The target is glutathione S-transferase from Actinomycetes.

Target sequence: MHLCTTEEWDEALAAGERRPPSLSEAGFVHLSAPGQVHLPANRLYAGRCDMLLLWCDPDALGAEILWEPGVPGDPEAMRFPHLYGPLPAAAVTEVTSYAPGDDGRFPPIAQSST

Starting minibinder sequence: SPRLYNYAERLLEVMRLFRERGVSEGEIKRKRLILYEEANKYARRAWAAAGIPPGERRAVYFTLADIRRILERVLAQ

Backbone model:
């Protein structure tokens, strides 16, 4: 999945794709598995109430995905999927809101089992 | 064959139809979360009808009739 603001998603819808700063600066778009997305959310977006989770069809992303450390200083065993190309809006299959819980922290996302 | 819409094209088309009905940009913004919820329900129904497990997150395509149904459900809220 991809974590962005509501405004960033509006821009991506209009453009047909998302090109975050990481794409030009590092060559990839940050993605997360559901069980790890709260880590970058709490690190980078603490207190934000306008965040969205963009759920993606991995077969529609259209570029190489490498599992790498998320930020400098992360343990080598802590890996996040990095998409080496823009995120196509056509790859998004669901959009959900994502906000801090009552304790002020973004909660872990459980995958649906049903 | 009828035109098919992916998830993103569906959201854009619903927003366009709101503007055609004179819904203000402020109201479209306020209804955005409701729009996502209704669009998500429709994706899950399409997966179920096709026998696709929802965890597979497969892209599905929708007709204009599906989009109009989403519009009416959002307007009712």
């Amino acid at each position: 999945m991809h974590l962005c603001t509501t405004e960033e998603w509006d821009e991506a819808l209009a453009a047909g794709e998302r090109r975050p700063p990481s794409l030009s600066e590092a060559g990839f778009v940050h993605l997360s598995a559901p069980g790890q997305v709260h880590l970058p959310a709490n690190r980078l977006y603490a207190g934000r109430c306008d965040m969205l989770l963009l759920w993606c069809d991995p077969d529609a992303l259209g570029a190489e995905i490498l599992w790498e450390p998320g930020v400098p200083g992360d343990p080598e065993a802590m890996r996040f999927p990095h998409l080496y190309g823009p995120l196509p809006a056509a790859a998004v299959t669901e959009v959900t809101s994502y906000a801090p819980g009552d304790d002020g922290r973004f909660p872990p996302i459980a995958q649906s089992s049903t | 064959s009828p035109r098919l819409y992916n998830y993103a094209e569906r959201l854009l088309e619903v927003m366009r139809l709101f503007r055609e009905r004179g819904v203000s940009e402020g109201e479209i913004k306020r209804k955005r979360l409701i729009l996502y919820e209704e669009a998500n329900k429709y994706a899950r129904r399409a997966w179920a009808a096709a026998g696709i497990p929802p965890g597979e997150r497969r892209a599905v395509y929708f007709t204009l009739a599906d989009i109009r149904r989403i519009l009416e459900r959002v307007l009712a809220q």

Nothing here is measured: structures and binding effects alike are computed predictions.

The first step, binder mutation A59S, is expected to leave binding about as it is. A59 sits in a binder loop and hydrogen bonds through its backbone to target D57. Serine keeps that bond and adds one from its hydroxyl, perhaps to no advantage because water can serve the same groups. The starting design remains the reference, the best design so far, on which each new variant is built and against which it is judged.

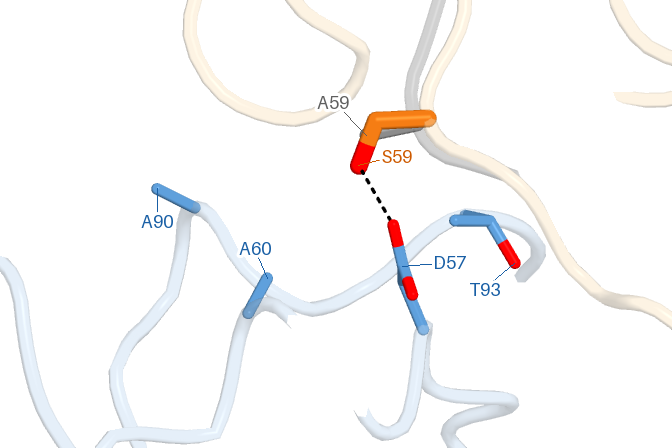
Binder mutation A59S, with the old side chain in gray, the new one in orange, and target D57, A60, A90 and T93 in blue. Each close-up shows one of several predicted models, with close polar atoms joined by dashes; the discussion ignores those that don't recur across predictions.

Against the reference, Y36L is predicted to make a poorer binder. Y36, on the binder's second helix, lies against target W9, L52 and V95. Leucine is hydrophobic too, but the variant has no reliably modelled pose. This patch probably needs the reach and broad face of the aromatic ring, and Y36 stays.

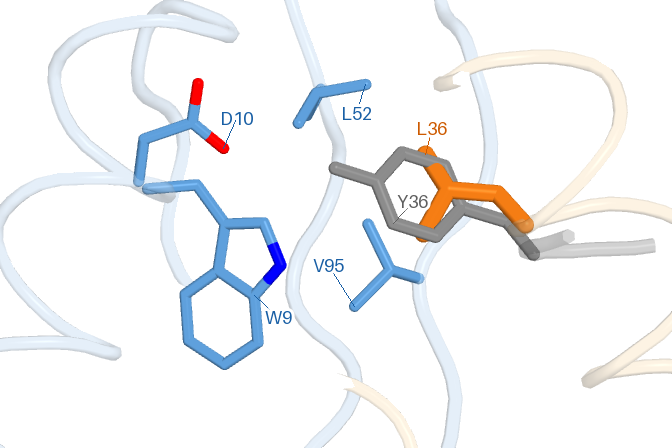
Binder mutation Y36L beside target W9, D10, L52 and V95.

When L12K is introduced into the reference, predicted binding declines. L12, on the binder's first helix, makes a nonpolar contact with target L13. The lysine variant cannot be placed with confidence, though a flexible, charged side chain is plausibly a poor partner for leucine. The mutation is dropped.

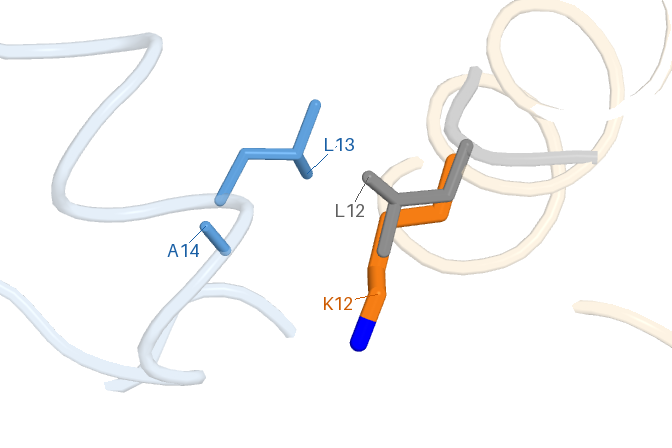
Binder mutation L12K near target L13 and A14.

No real effect on affinity is expected from R57N. In the binder loop, R57 rests on target W55 and forms a salt bridge with target E94. Asparagine keeps the tryptophan contact but gives up the bridge, suggesting that this charge pair adds little. With nothing gained, the reference keeps R57.

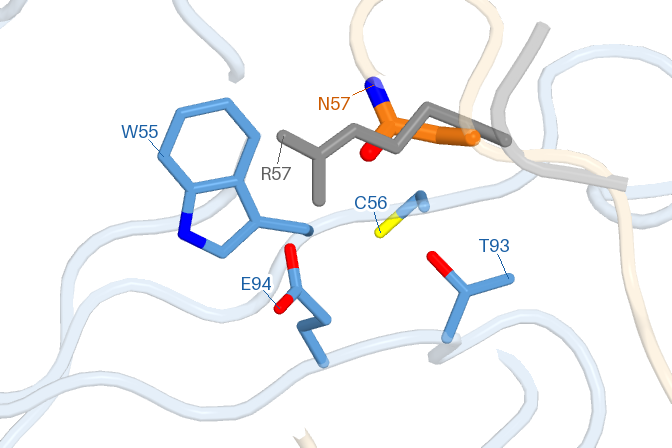
Binder mutation R57N with target W55, C56, T93 and E94.

R58H seems to diminish modelled affinity. This loop arginine only grazes target D57 and T93, and the histidine variant's pose is uncertain, so the contacts do not explain the loss. A positive charge near an acidic residue may be useful even at a distance. R58 is retained.

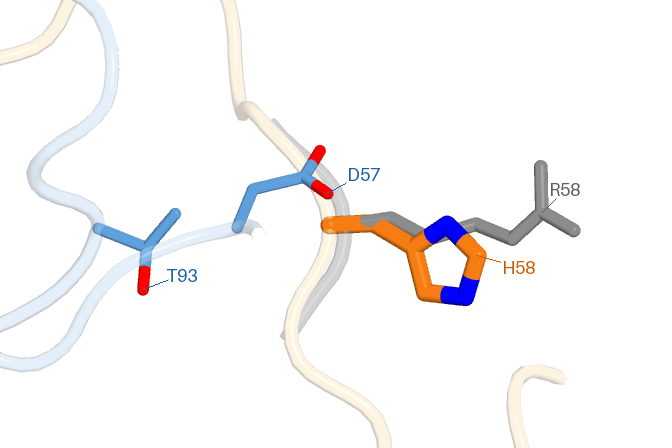
Binder mutation R58H near target D57 and T93.

If the binder is given Y36V, it is predicted to bind far worse. No dependable arrangement replaces the tyrosine's packing against target W9, L52 and V95. Valine is shorter than leucine and less comfortable in a helix, either of which could account for the larger penalty. The reference is unchanged.

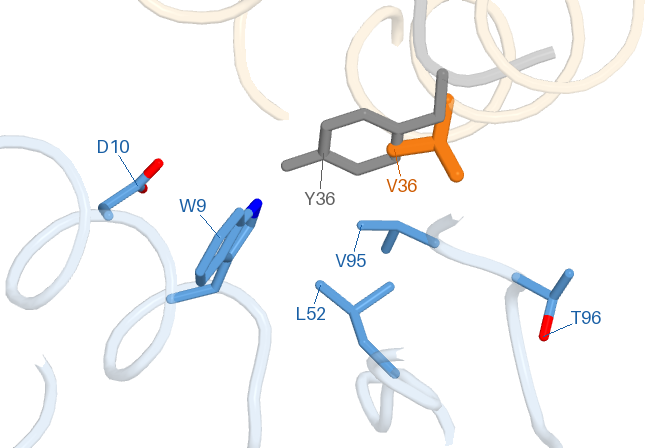
Binder mutation Y36V with target W9, D10, L52, V95 and T96.

Together, L12W and R57D are expected to weaken binding greatly. The original residues meet target L13 and target W55 and E94, respectively; the new contacts are unresolved. Tryptophan may crowd its site, and aspartate may repel target E94, but this step alone cannot divide the blame. Neither is kept.

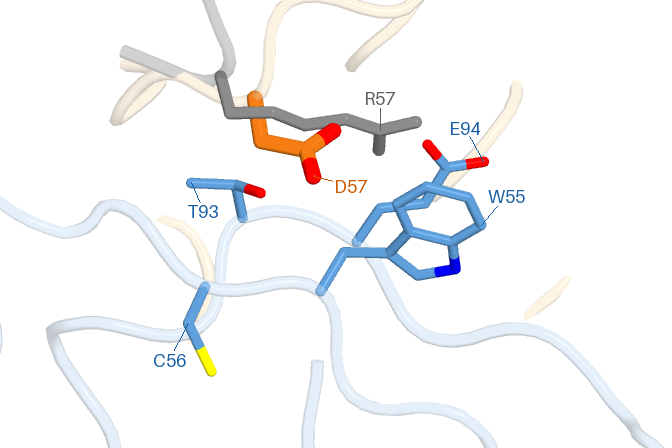
Binder mutation R57D with target W55, C56, T93 and E94.

Compared with the reference, L12W alone is predicted to give a poorer binder, and it is set aside. Leucine's contact with target L13 again gives way to an uncertain pose, suggesting that shape matters as well as hydrophobicity. The loss is smaller than for the pair, so R57D appears to add harm of its own.

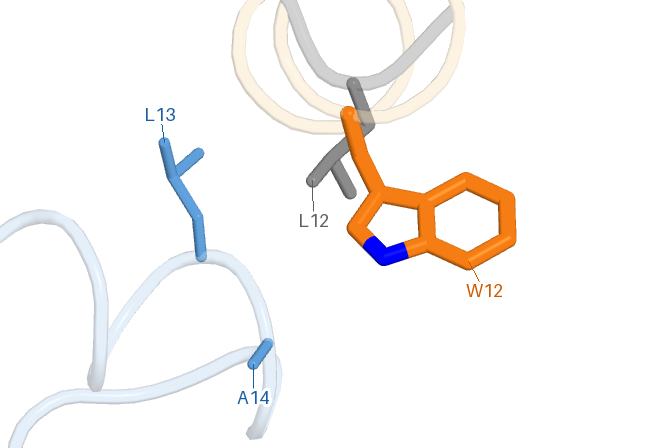
Binder mutation L12W near target L13 and A14.

When N6I and A59N enter the reference together, computed binding declines. Both are binder loop positions: N6 touches target A90, and the backbone of A59 bonds to target D57. One site loses a polar amide and the other gains one, but without a trustworthy pose or either single mutation, the cause stays open. Both are dropped.

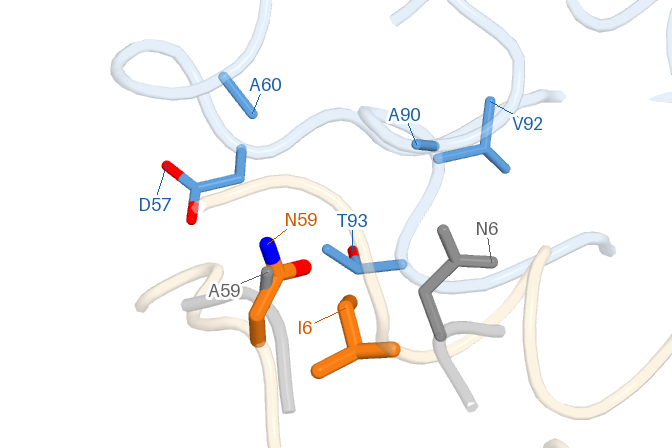
Binder mutations A59N and N6I with target D57, A60, A90, V92 and T93.

The predicted effect of A8I on affinity is strongly detrimental. A8, on the binder's first helix, sits against target A89, and contact between alanines lets helices approach closely. The isoleucine variant finds no convincing placement, probably because its branched side chain needs more room than there is. A8 stays.

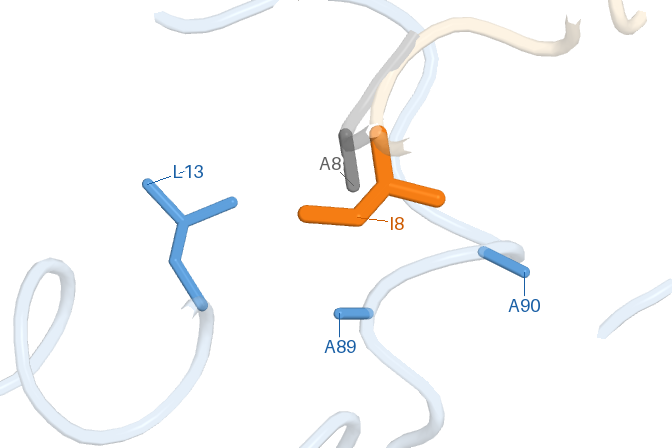
Binder mutation A8I beside target L13, A89 and A90.

N6H with Y36N seems to diminish modelled affinity sharply, and the pair is discarded. Binder N6 originally touches target A90, while Y36 covers target W9, L52 and V95; neither replacement can be positioned reliably. A small polar amide should suit that hydrophobic patch badly, in line with the earlier losses at position 36, although N6H may contribute.

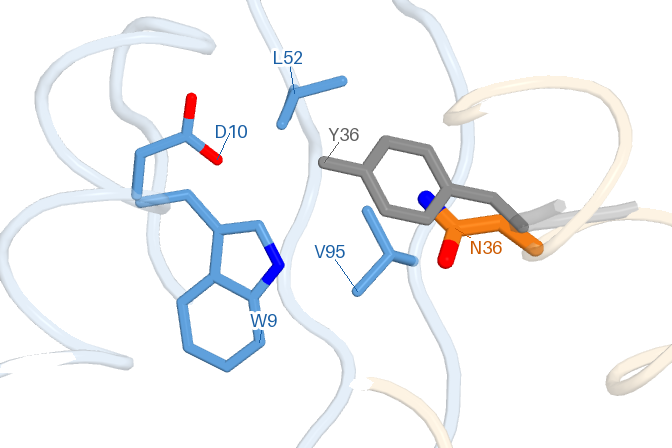
Binder mutation Y36N with target W9, D10, L52 and V95.

Given A59V, the binder is predicted to bind the target better. The backbone hydrogen bond to target D57 survives, and valine also packs against that residue. Since serine's extra hydrogen bond brings no clear benefit, a little more nonpolar surface appears to be what helps this loop position. The A59V variant becomes the reference.

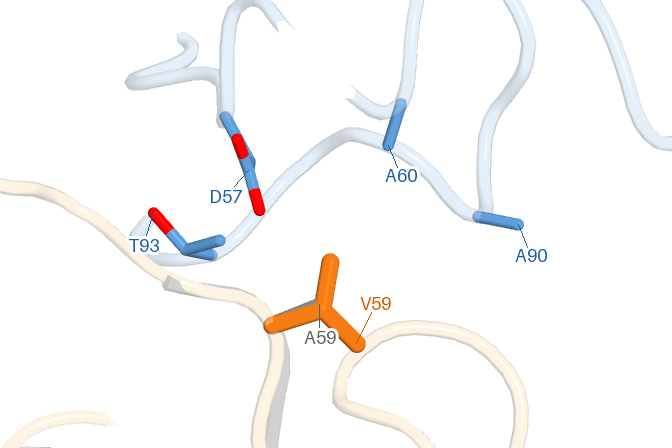
Binder mutation A59V with target D57, A60, A90 and T93.

E25K and A76R together are expected to weaken binding severely. They lie on the binder's second and third helices, with no lasting target contact before or after, so direct contacts offer no explanation. Both make the binder more positive, which might disturb its own fold or its longer-range electrostatics. Neither is carried forward.

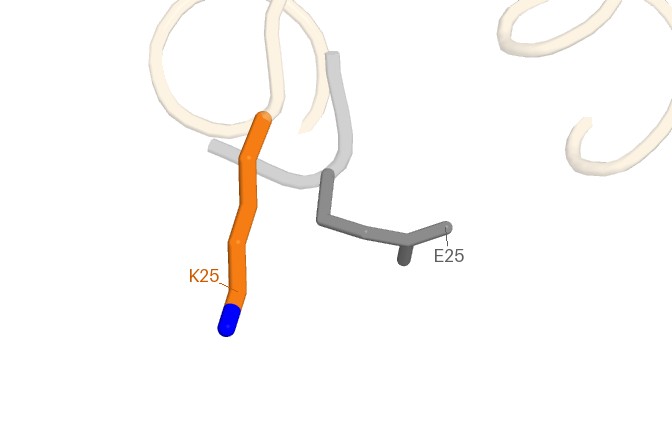
Binder mutation E25K, with no target residue close enough to be drawn.

Against the reference, F18M is predicted to make a better binder. Neither phenylalanine nor methionine at this first-helix position makes steady contact with the target, so any explanation is indirect. The more flexible methionine may let the binder's helices settle more favorably. F18M joins A59V in the reference.

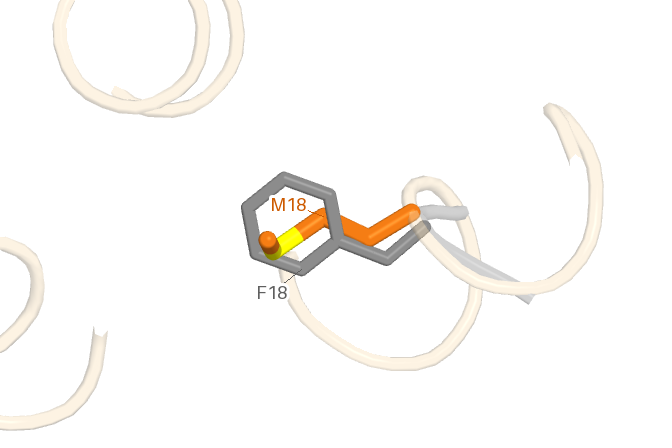
Binder mutation F18M, with no target residue near enough to show.

When Y7R and L33N are introduced, predicted binding falls steeply. Y7, on the binder's first helix, lies along target V92, T93, E94 and V95 and hydrogen bonds to the V95 backbone. L33, on the second helix, merely brushes target L52 and S97. Both replacements are more polar, but the pose is uncertain and their effects cannot be separated. Neither is adopted.

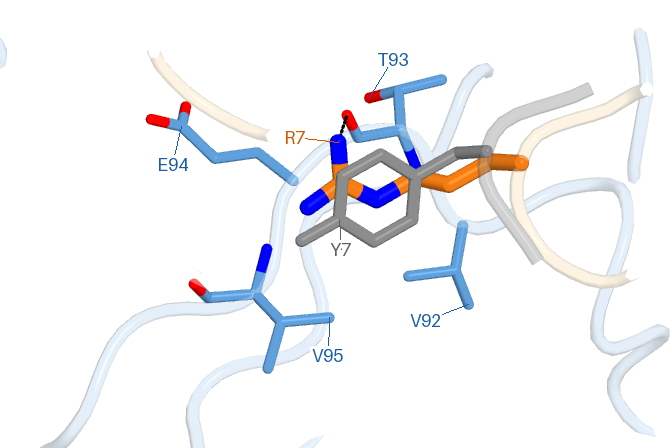
Binder mutation Y7R beside target V92, T93, E94 and V95.

The computed effect of N40L on affinity is highly detrimental. N40, on the binder's second helix, touches target E94 and hydrogen bonds to the backbone of target V95. Leucine keeps the packing but cannot make the bond, and binder W47 loses its hold on target T93 and E94. New contacts with target T93, a backbone hydrogen bond from binder R57 and packing from V59, do not compensate. The amide probably anchors the helix to the target strand, and it stays.

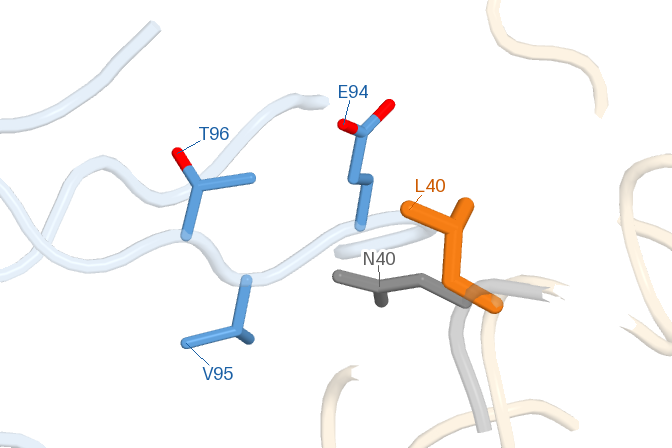
Binder mutation N40L beside target E94, V95 and T96.

L12P seems to cut predicted affinity drastically. Proline still touches target L13, while elsewhere binder W47 loses contact with target E94. Because proline lacks the backbone NH that helical hydrogen bonding needs, it may distort the first helix and shift the wider interface. The reference keeps L12.

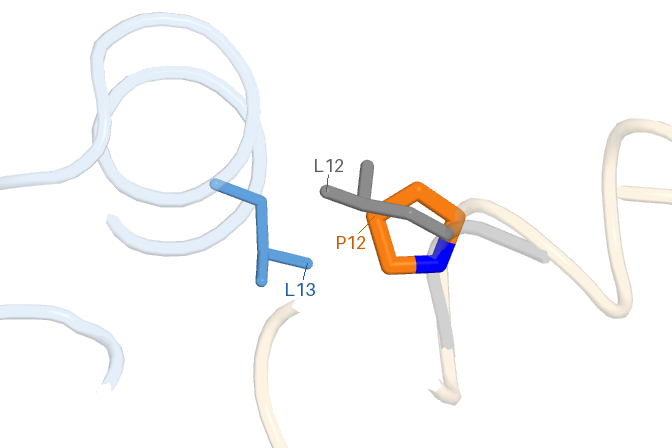
Binder mutation L12P next to target L13.

If the binder is given L11I, it is expected to bind worse. In the reference, L11 reaches from the first helix to target W9 and L13, whereas isoleucine only skims target L13. The side chains are the same size, so branching nearer the backbone is the likely problem. L11 is retained.

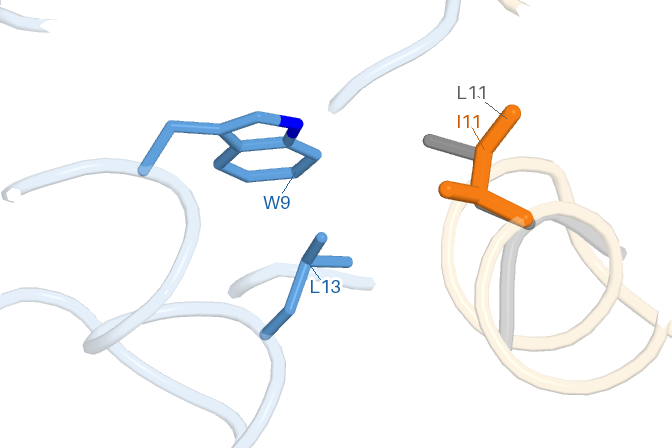
Binder mutation L11I with target W9 and L13.

Y7N and A43V together are expected to improve binding greatly. Binder N7 still touches target V92 and T93 but gives up the tyrosine's contacts with target E94 and V95, including the backbone hydrogen bond. On the second helix, A43 hardly reaches target T93, whereas V43 packs against target E94. Binder R44 gains packing on target E94 and binder V59 on target T93, while binder L11 leaves target W9. Shrinking one side chain and enlarging another may seat the binder better on the strand, but neither mutation is tested alone. Both enter the reference.

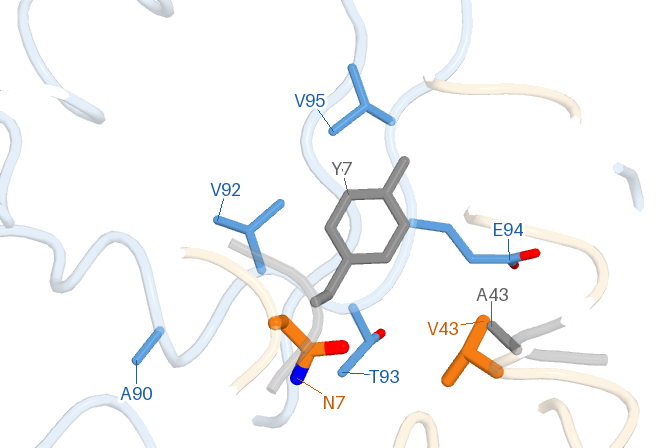
Binder mutations Y7N and A43V with target A90, V92, T93, E94 and V95.

The best design in the series carries Y7N, F18M, A43V and A59V. It is predicted to bind far better than the start, and its interface is modelled with confidence.

Final sequence: SPRLYNNAERLLEVMRLMRERGVSEGEIKRKRLILYEEANKYVRRAWAAAGIPPGERRVVYFTLADIRRILERVLAQ

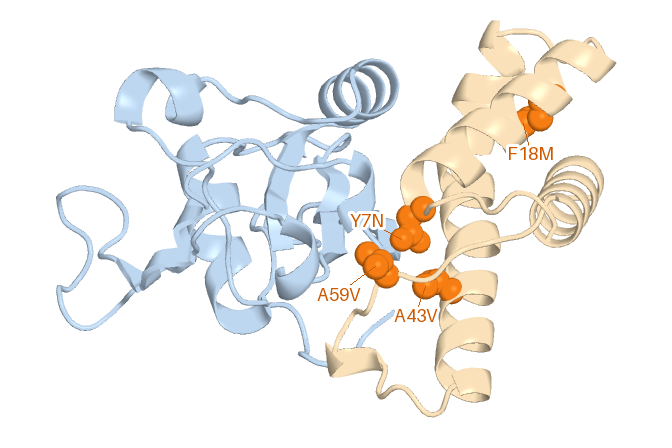
The final complex, with the target in pale blue, the binder in pale orange, and side chains that differ from the start as orange spheres.

The predictions favor a binder that fits closely along the target strand from T93 to S97, chiefly through its second helix. Binder N40 supplies an amide for the backbone of target V95, while binder V43, R44 and W47 gather around target E94, with R44 also forming a salt bridge. The valine at 43 is favored in combination with a small, polar asparagine at 7. Binder position 36 appears to need a large aromatic side chain over target W9, L52 and V95, and binder R32 pairs with target D10 nearby.

On the first helix, the predictions favor exact nonpolar fits: a small alanine at 8 against target A89, and leucines at 11 and 12 against target L13. In the binder loop, they favor valine at 59 against target D57 and T93, and arginine at 58, which forms a salt bridge with target D59 in the final model. Position 57 tolerates a neutral asparagine that keeps contact with target W55. Away from the interface, methionine is preferred to phenylalanine at 18.

The changes predicted to be worth avoiding are smaller side chains at 36, loss of the amide at 40, bulk at 8, isoleucine at 11, and charge, bulk or proline at 12. Evidence from paired mutations also argues against an acid at 57 and against making both 25 and 76 positive.